The starting design was a 122-residue nanobody (VHH) set against a DUF6894 family protein from Bradyrhizobium, possibly a single domain of it. All structures and outcomes described here were computed, and none was tested experimentally.

Target sequence: MLLCTYSISDLTEFESDLAPIILDRDEAQEFASVLAQEILAEMPELICKGMCIVVYDEDGNAIAHAPLGAWQ

Starting nanobody sequence: QVQLVESGGGSVQPGESLRLSCQASGRDSFIAMWAWYRQAPGKQRELVARIWKGGTIHYGDSAWGRFTISRDNTRNTVYLQMTSLNVEDTAVYYCNGLAVSRGPPVSLGLYWGRGTQVTVSS

In silico complex, binder last:
Amino acid sequence: MLLCTYSISDLTEFESDLAPIILDRDEAQEFASVLAQEILAEMPELICKGMCIVVYDEDGNAIAHAPLGAWQ
Amino acid sequence: QVQLVESGGGSVQPGESLRLSCQASGRDSFIAMWAWYRQAPGKQRELVARIWKGGTIHYGDSAWGRFTISRDNTRNTVYLQMTSLNVEDTAVYYCNGLAVSRGPPVSLGLYWGRGTQVTVSS
Repeated sequence: MLLCTYSISDLTEFESDLAPIILDRDEAQEFASVLAQEILAEMPELICKGMCIVVYDEDGNAIAHAPLGAWQ
Repeated sequence: QVQLVESGGGSVQPGESLRLSCQASGRDSFIAMWAWYRQAPGKQRELVARIWKGGTIHYGDSAWGRFTISRDNTRNTVYLQMTSLNVEDTAVYYCNGLAVSRGPPVSLGLYWGRGTQVTVSS
């Protein structure tokens, strides 16, 4: 179990405040992917905004990310 | 801006069952993921179960075969049905919710309930 943080970000100018979560390292990519899907289901207007869910480890390294929508 | 209110904790004997509930309140956001954690004295807080709004479920090691997480999205409520309780299940159980606010800008928050005590004693 790792103390991670996560955010929603356009990977350039915008990143939401980081929020903490405890994850196993092997859960980080699934967490990011499912969260992105859940947000798009409720907020379809975020598609094509260039947003991703990013998960960071305790040292601030990005260990997972998932786009809201398709890669462009 | 999101409040989580837990109920259903209490004292039971080994082998009995208990159902925990947690209801969320708040405006301009939704709960994307619910979880139950527990913490026994002198131990680290551990995941019991999580359930996503879309229905995906993950159980922690402690829940194996005995606990069931479920949700009622229309009532903004998550449940933990615990069966075959034993003394090692004694802990404070915490409701946890990942809230997504529409914004602008969109934001994410992780919220915790105050916890509810579950005591299993012979």

Residues are numbered sequentially along each chain, not by an antibody scheme. The binder's CDR1 and CDR2 loops faced the target's helical surface: F30 rested against target E42 and M43, and W52 against F31, V34, L35 and E38. Binder R50 and K53 formed salt bridges with target E27 and E42, respectively. CDR3 spanned mostly hydrophobic ground, from the helical L35, I39 and M43 to the strand residues Y6, I8 and I21.

## Candidate 1

Binding was evaluated for H58→N in CDR2 with R102→Y in CDR3, which together greatly hurt predicted binding. H58 had grazed target E27, and R102 had lain against target M43. The candidate could not be placed reliably, so contacts offered no explanation. Both changes were discarded.

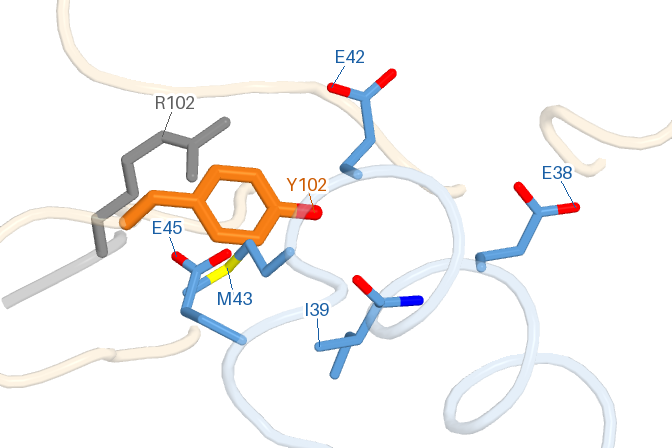
R102→Y, overlaid on the earlier pose near target E42 and M43, with the old side chain gray, the new one orange and target residues blue. Throughout, dashed lines are the polar contacts of just the one model drawn; only those that persist from model to model count as bonds in the text.

## Candidate 2

Relative to the baseline, M33→I in CDR1 with V100→M in CDR3 was predicted to bind far worse. M33 had skimmed target I21 and F31, while V100 had sat against target I39. No dependable pose emerged. Although both positions stayed hydrophobic, their new shapes may have fitted poorly, and neither was kept.

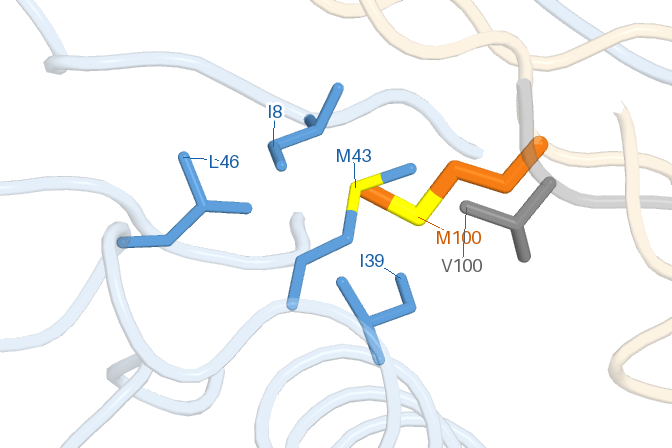
V100→M beside target I8, I39, M43 and L46.

## Candidate 3

Put simply, F30→H in CDR1 made the modelled binder stick less tightly. Phenylalanine had covered target E42 and M43, whereas histidine only brushed E42. The smaller, more polar ring was probably a poorer partner for methionine, and F30 stayed.

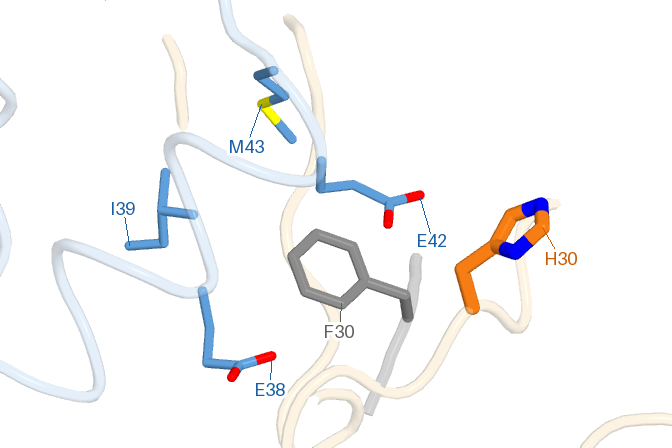
F30→H near target I39, E42 and M43.

## Candidate 4

The binder was altered by K53→R in CDR2 and S107→N in CDR3, and its predicted grip tightened. Arginine kept the salt bridge to target E42 and also lay against that residue. S107 had only skirted target S16, but the longer asparagine nestled against target D17, hydrogen bonding to its side chain and backbone. Either gain could have contributed, and both changes entered the baseline.

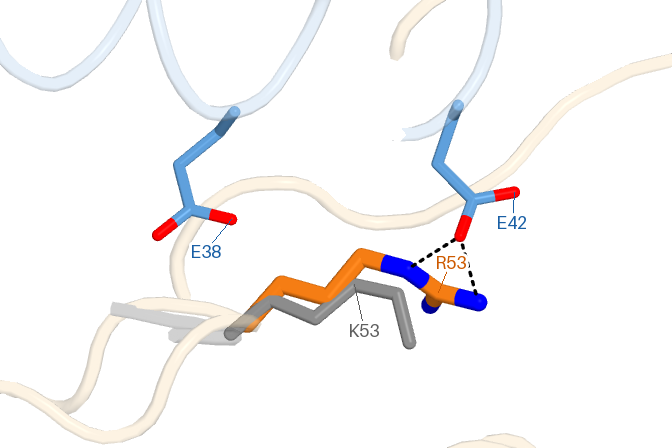
K53→R with target E38 and E42.

## Candidate 5

For this binder, L98→V with L108→V, both in CDR3, helped predicted binding. V98 retained leucine's contacts with target Y6, F31 and L35, and V108 kept Y6 and I8 while losing S7. Binder G109 gained a backbone hydrogen bond to target Y6, L110 reached target P20, and F30 reached target I39. The shorter side chains may have let the loop settle closer. This candidate became the baseline.

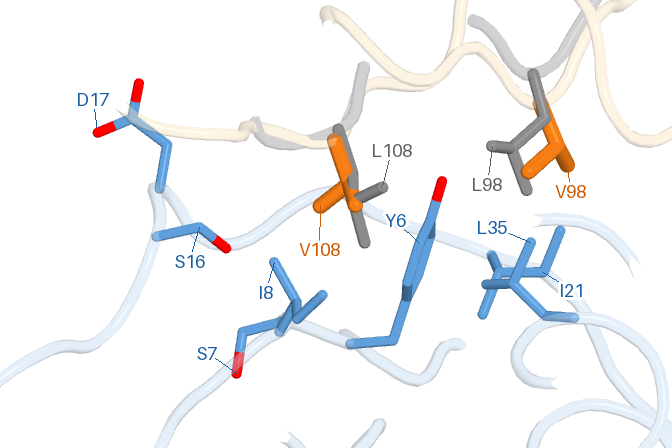
L98→V and L108→V among target Y6, S7, I8 and L35.

## Candidate 6

Following R50→S in CDR2 and N107→Y in CDR3, the target was predicted to be bound far worse than by the baseline. Serine lost the salt bridge to target E27, and tyrosine gave up the hydrogen bonds to target D17 for a faint contact with L46. The binder also moved on the target. Removing polar anchors from both loops plausibly explained the decline, and the pair was rejected.

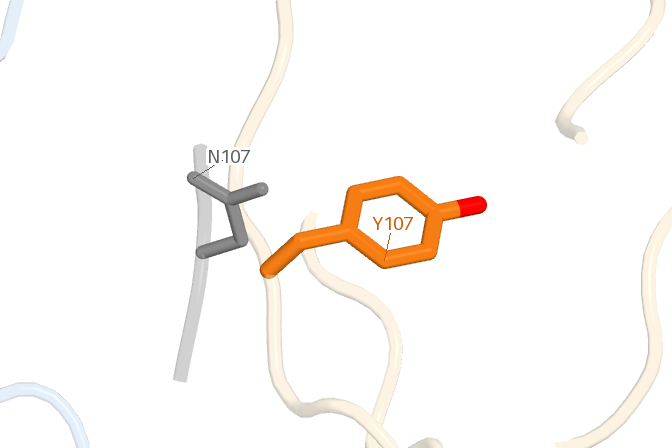
N107→Y, with the old binder overlaid on the new pose and no target residue near enough to draw.

## Candidate 7

Binding was evaluated for G54→L in CDR2, which neither helped nor hurt appreciably in the prediction. The backbone hydrogen bond to target E38 persisted, and leucine added contact with E38 and A41. The position apparently had room for a side chain but little need of one, so G54 remained.

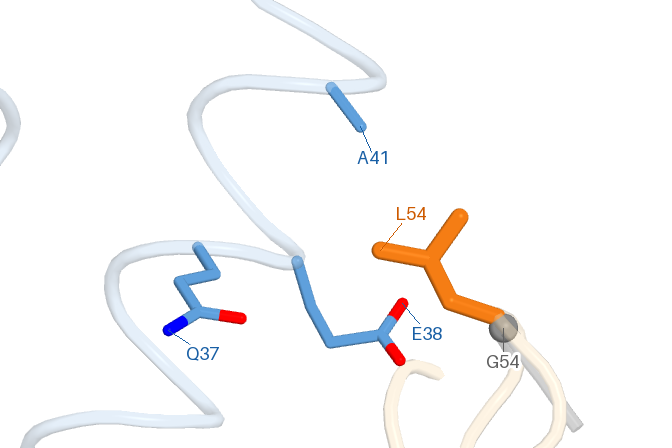
G54→L beside target Q37, E38 and A41.

## Candidate 8

Relative to the baseline, R50→Y in CDR2 with V98→Y in CDR3 probably bound worse, according to the prediction. Y50 held no lasting contact in place of the salt bridge to target E27. Y98 touched target Y6 and I21 but left F31 and L35, and binder G109 lost its bond to Y6. Lost charge, added bulk or both could have been responsible; neither change was retained.

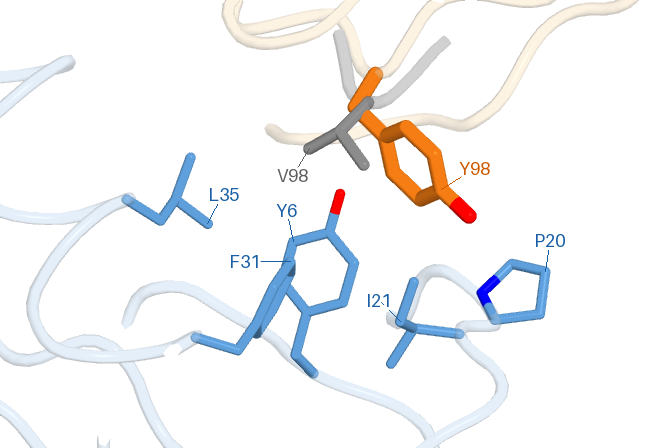
V98→Y among target Y6, I21, F31 and L35.

## Candidate 9

Put simply, R102→Y in CDR3 made the modelled binder stick more tightly. In this baseline, arginine had contacted target M43 and formed a salt bridge with E42; tyrosine kept only M43. An aromatic ring may have suited methionine better, while binder R53 still paired with E42. The change joined the baseline. Its success alone cast suspicion on H58→N in candidate 1, although that baseline had differed.

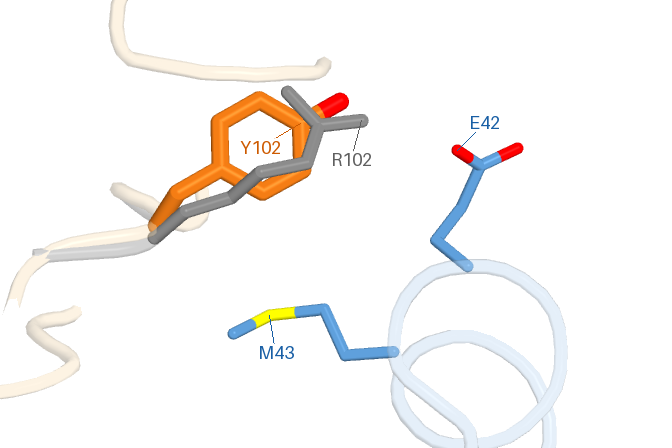
R102→Y with target E42 and M43.

## Candidate 10

The binder was altered by G109→M and L110→Y in CDR3, and its predicted grip loosened. M109 preserved the backbone hydrogen bond to target Y6, and Y110 met target P20 and I21 as leucine had. These unchanged contacts did not explain the loss, and the baseline stood.

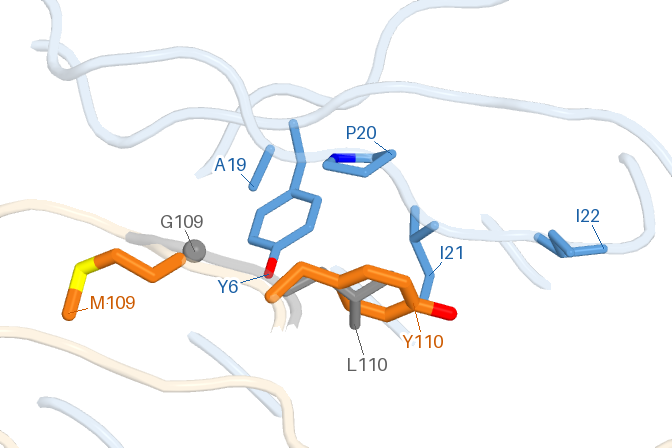
G109→M and L110→Y near target Y6, P20 and I21.

## Candidate 11

For this binder, H58→N in CDR2 with G109→D in CDR3 severely hindered predicted binding. Position 58 traded a marginal contact with target E27 for one with E30. D109 lost the backbone hydrogen bond to target Y6, and binder V106 left target F14. Aspartate may have unsettled CDR3 on this acidic target, but its effect was not isolated. Both changes were dropped.

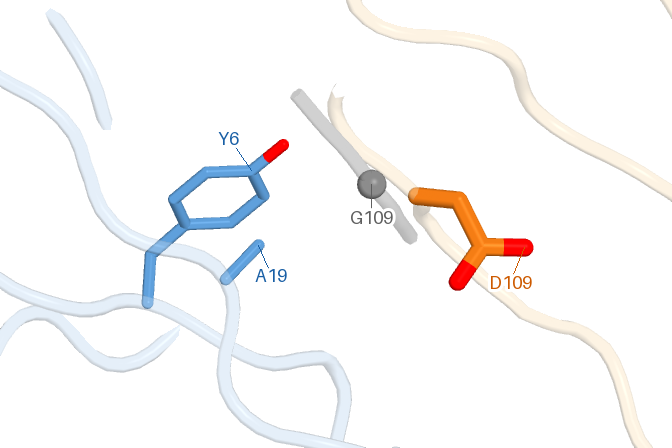
G109→D near target Y6 and A19.

## Candidate 12

Following F30→Y in CDR1, the target was expected to be bound much more weakly than by the baseline. F30 had fitted against target I39, E42 and M43, but the candidate yielded no trustworthy pose. As with histidine, a polar group on this ring seemed poorly tolerated, and phenylalanine was retained.

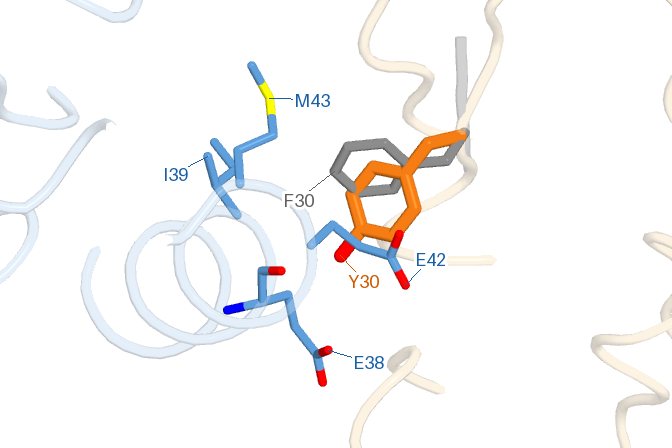
F30→Y, overlaid on the earlier pose near target I39, E42 and M43.

## Candidate 13

Binding was evaluated for R53→K in CDR2 with G109→D in CDR3, which sharply hurt predicted binding. Lysine kept the salt bridge to target E42 without arginine's additional packing. D109 again lost the bond to target Y6, and binder N107 detached from target D17. The recurrence pointed toward aspartate without excluding a cost from lysine. Neither was carried forward.

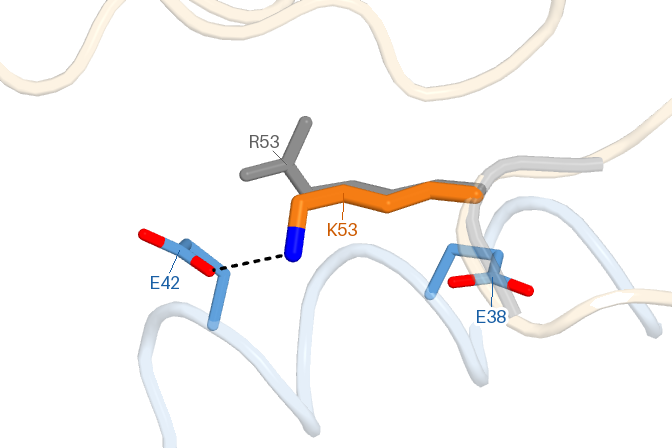
R53→K with target E38 and E42.

## Candidate 14

Relative to the baseline, V106→P with L110→S, both in CDR3, was predicted to bind worse. Proline kept target I8 and reached L46 but left F14 and M43. Serine hydrogen bonded to the backbone of target P20 but lost I21. The new contacts apparently did not repay the lost hydrophobic ones, and the pair was set aside.

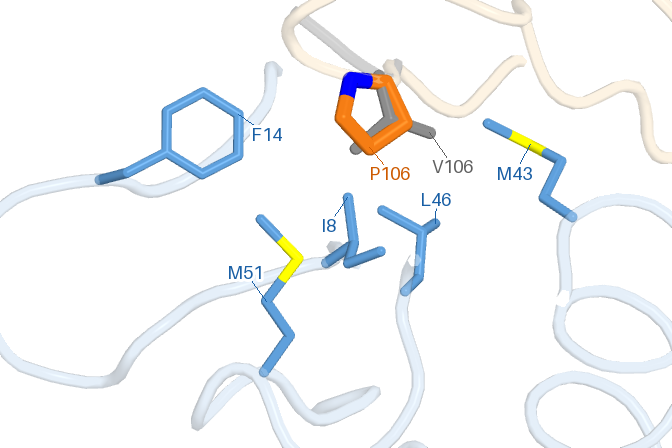
V106→P among target I8, F14, M43 and L46.

## Candidate 15

Put simply, R50→G in CDR2 with G109→S in CDR3 made the modelled binder stick far less tightly. G50 lost both the salt bridge to target E27 and the hydrogen bond that R50 now made to the backbone of target I22. S109 kept its bond to target Y6, making arginine's removal the likelier, though unproven, cause. The baseline was unchanged.

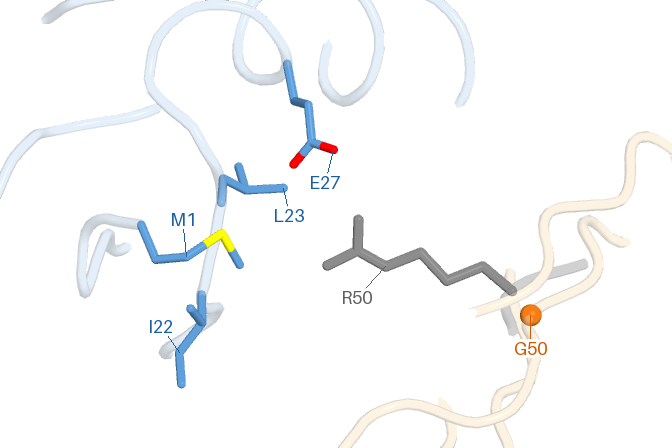
R50→G near target I22, L23 and E27.

## Candidate 16

The binder was altered by F30→Y in CDR1 and V98→L in CDR3, and its predicted grip loosened greatly. Y30 retained target E42 but lost I39 and M43, while L98 kept target F31 and L35 but lost Y6. Binder R53 also lost its salt bridge. F30→Y had been damaging alone and could have accounted for this result. Both changes were rejected.

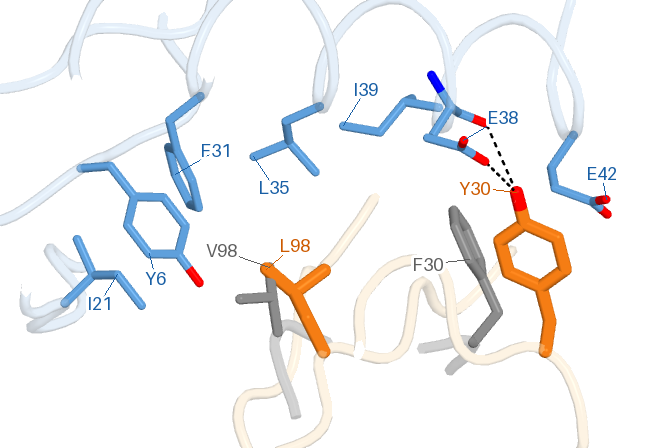
F30→Y and V98→L near target Y6, F31, L35, I39 and E42.

## Candidate 17

For this binder, G54→M with H58→M, both in CDR2, was roughly neutral for predicted binding. M54 kept the backbone hydrogen bond to target E38 and leaned against Q37 and E38, while M58 grazed target E27 as histidine had. Extra contact at position 54 again brought no evident benefit, and the baseline was kept.

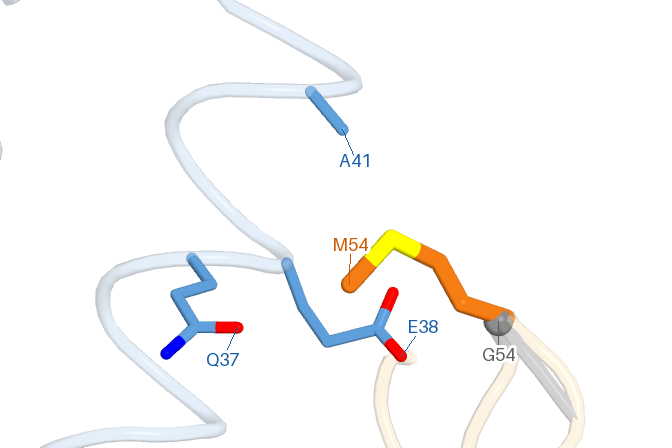
G54→M beside target Q37, E38 and A41.

## The final design

The best design was candidate 9, carrying K53→R, L98→V, R102→Y, S107→N and L108→V. It had a confidently modelled interface and was predicted to bind far better than the start.

Final sequence: QVQLVESGGGSVQPGESLRLSCQASGRDSFIAMWAWYRQAPGKQRELVARIWRGGTIHYGDSAWGRFTISRDNTRNTVYLQMTSLNVEDTAVYYCNGVAVSYGPPVNVGLYWGRGTQVTVSS

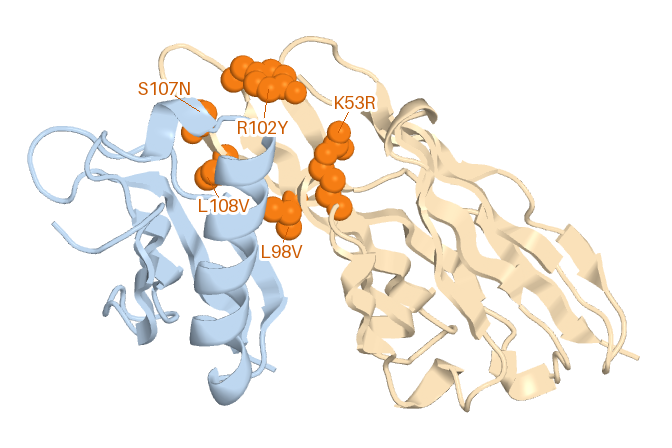
The final complex, with the target pale blue, the binder pale orange and the side chains that differ from the start shown as orange spheres.

## What the predictions favored

Against the target's helical face, the predictions favored phenylalanine at binder position 30 and tyrosine at 102, both meeting target M43. W52 covered target F31, V34, L35 and E38, although it was never varied. Compact hydrophobic side chains lined CDR3: V98 against target Y6, F31 and L35, V100 against I39, V106 against I8, F14 and M43, V108 against Y6 and I8, and L110 against P20 and I21.

Around this core, the favored polar partners were binder R50 for target E27, R53 for E42 and N107 for D17, with glycine at 109 bonding through its backbone to Y6. Position 54 accepted leucine or methionine without gain.

The clearest thing to avoid was a polar ring at binder position 30. The predictions also disfavored every candidate that replaced R50 or G109 or put asparagine at 58, though those changes were only ever tested alongside another.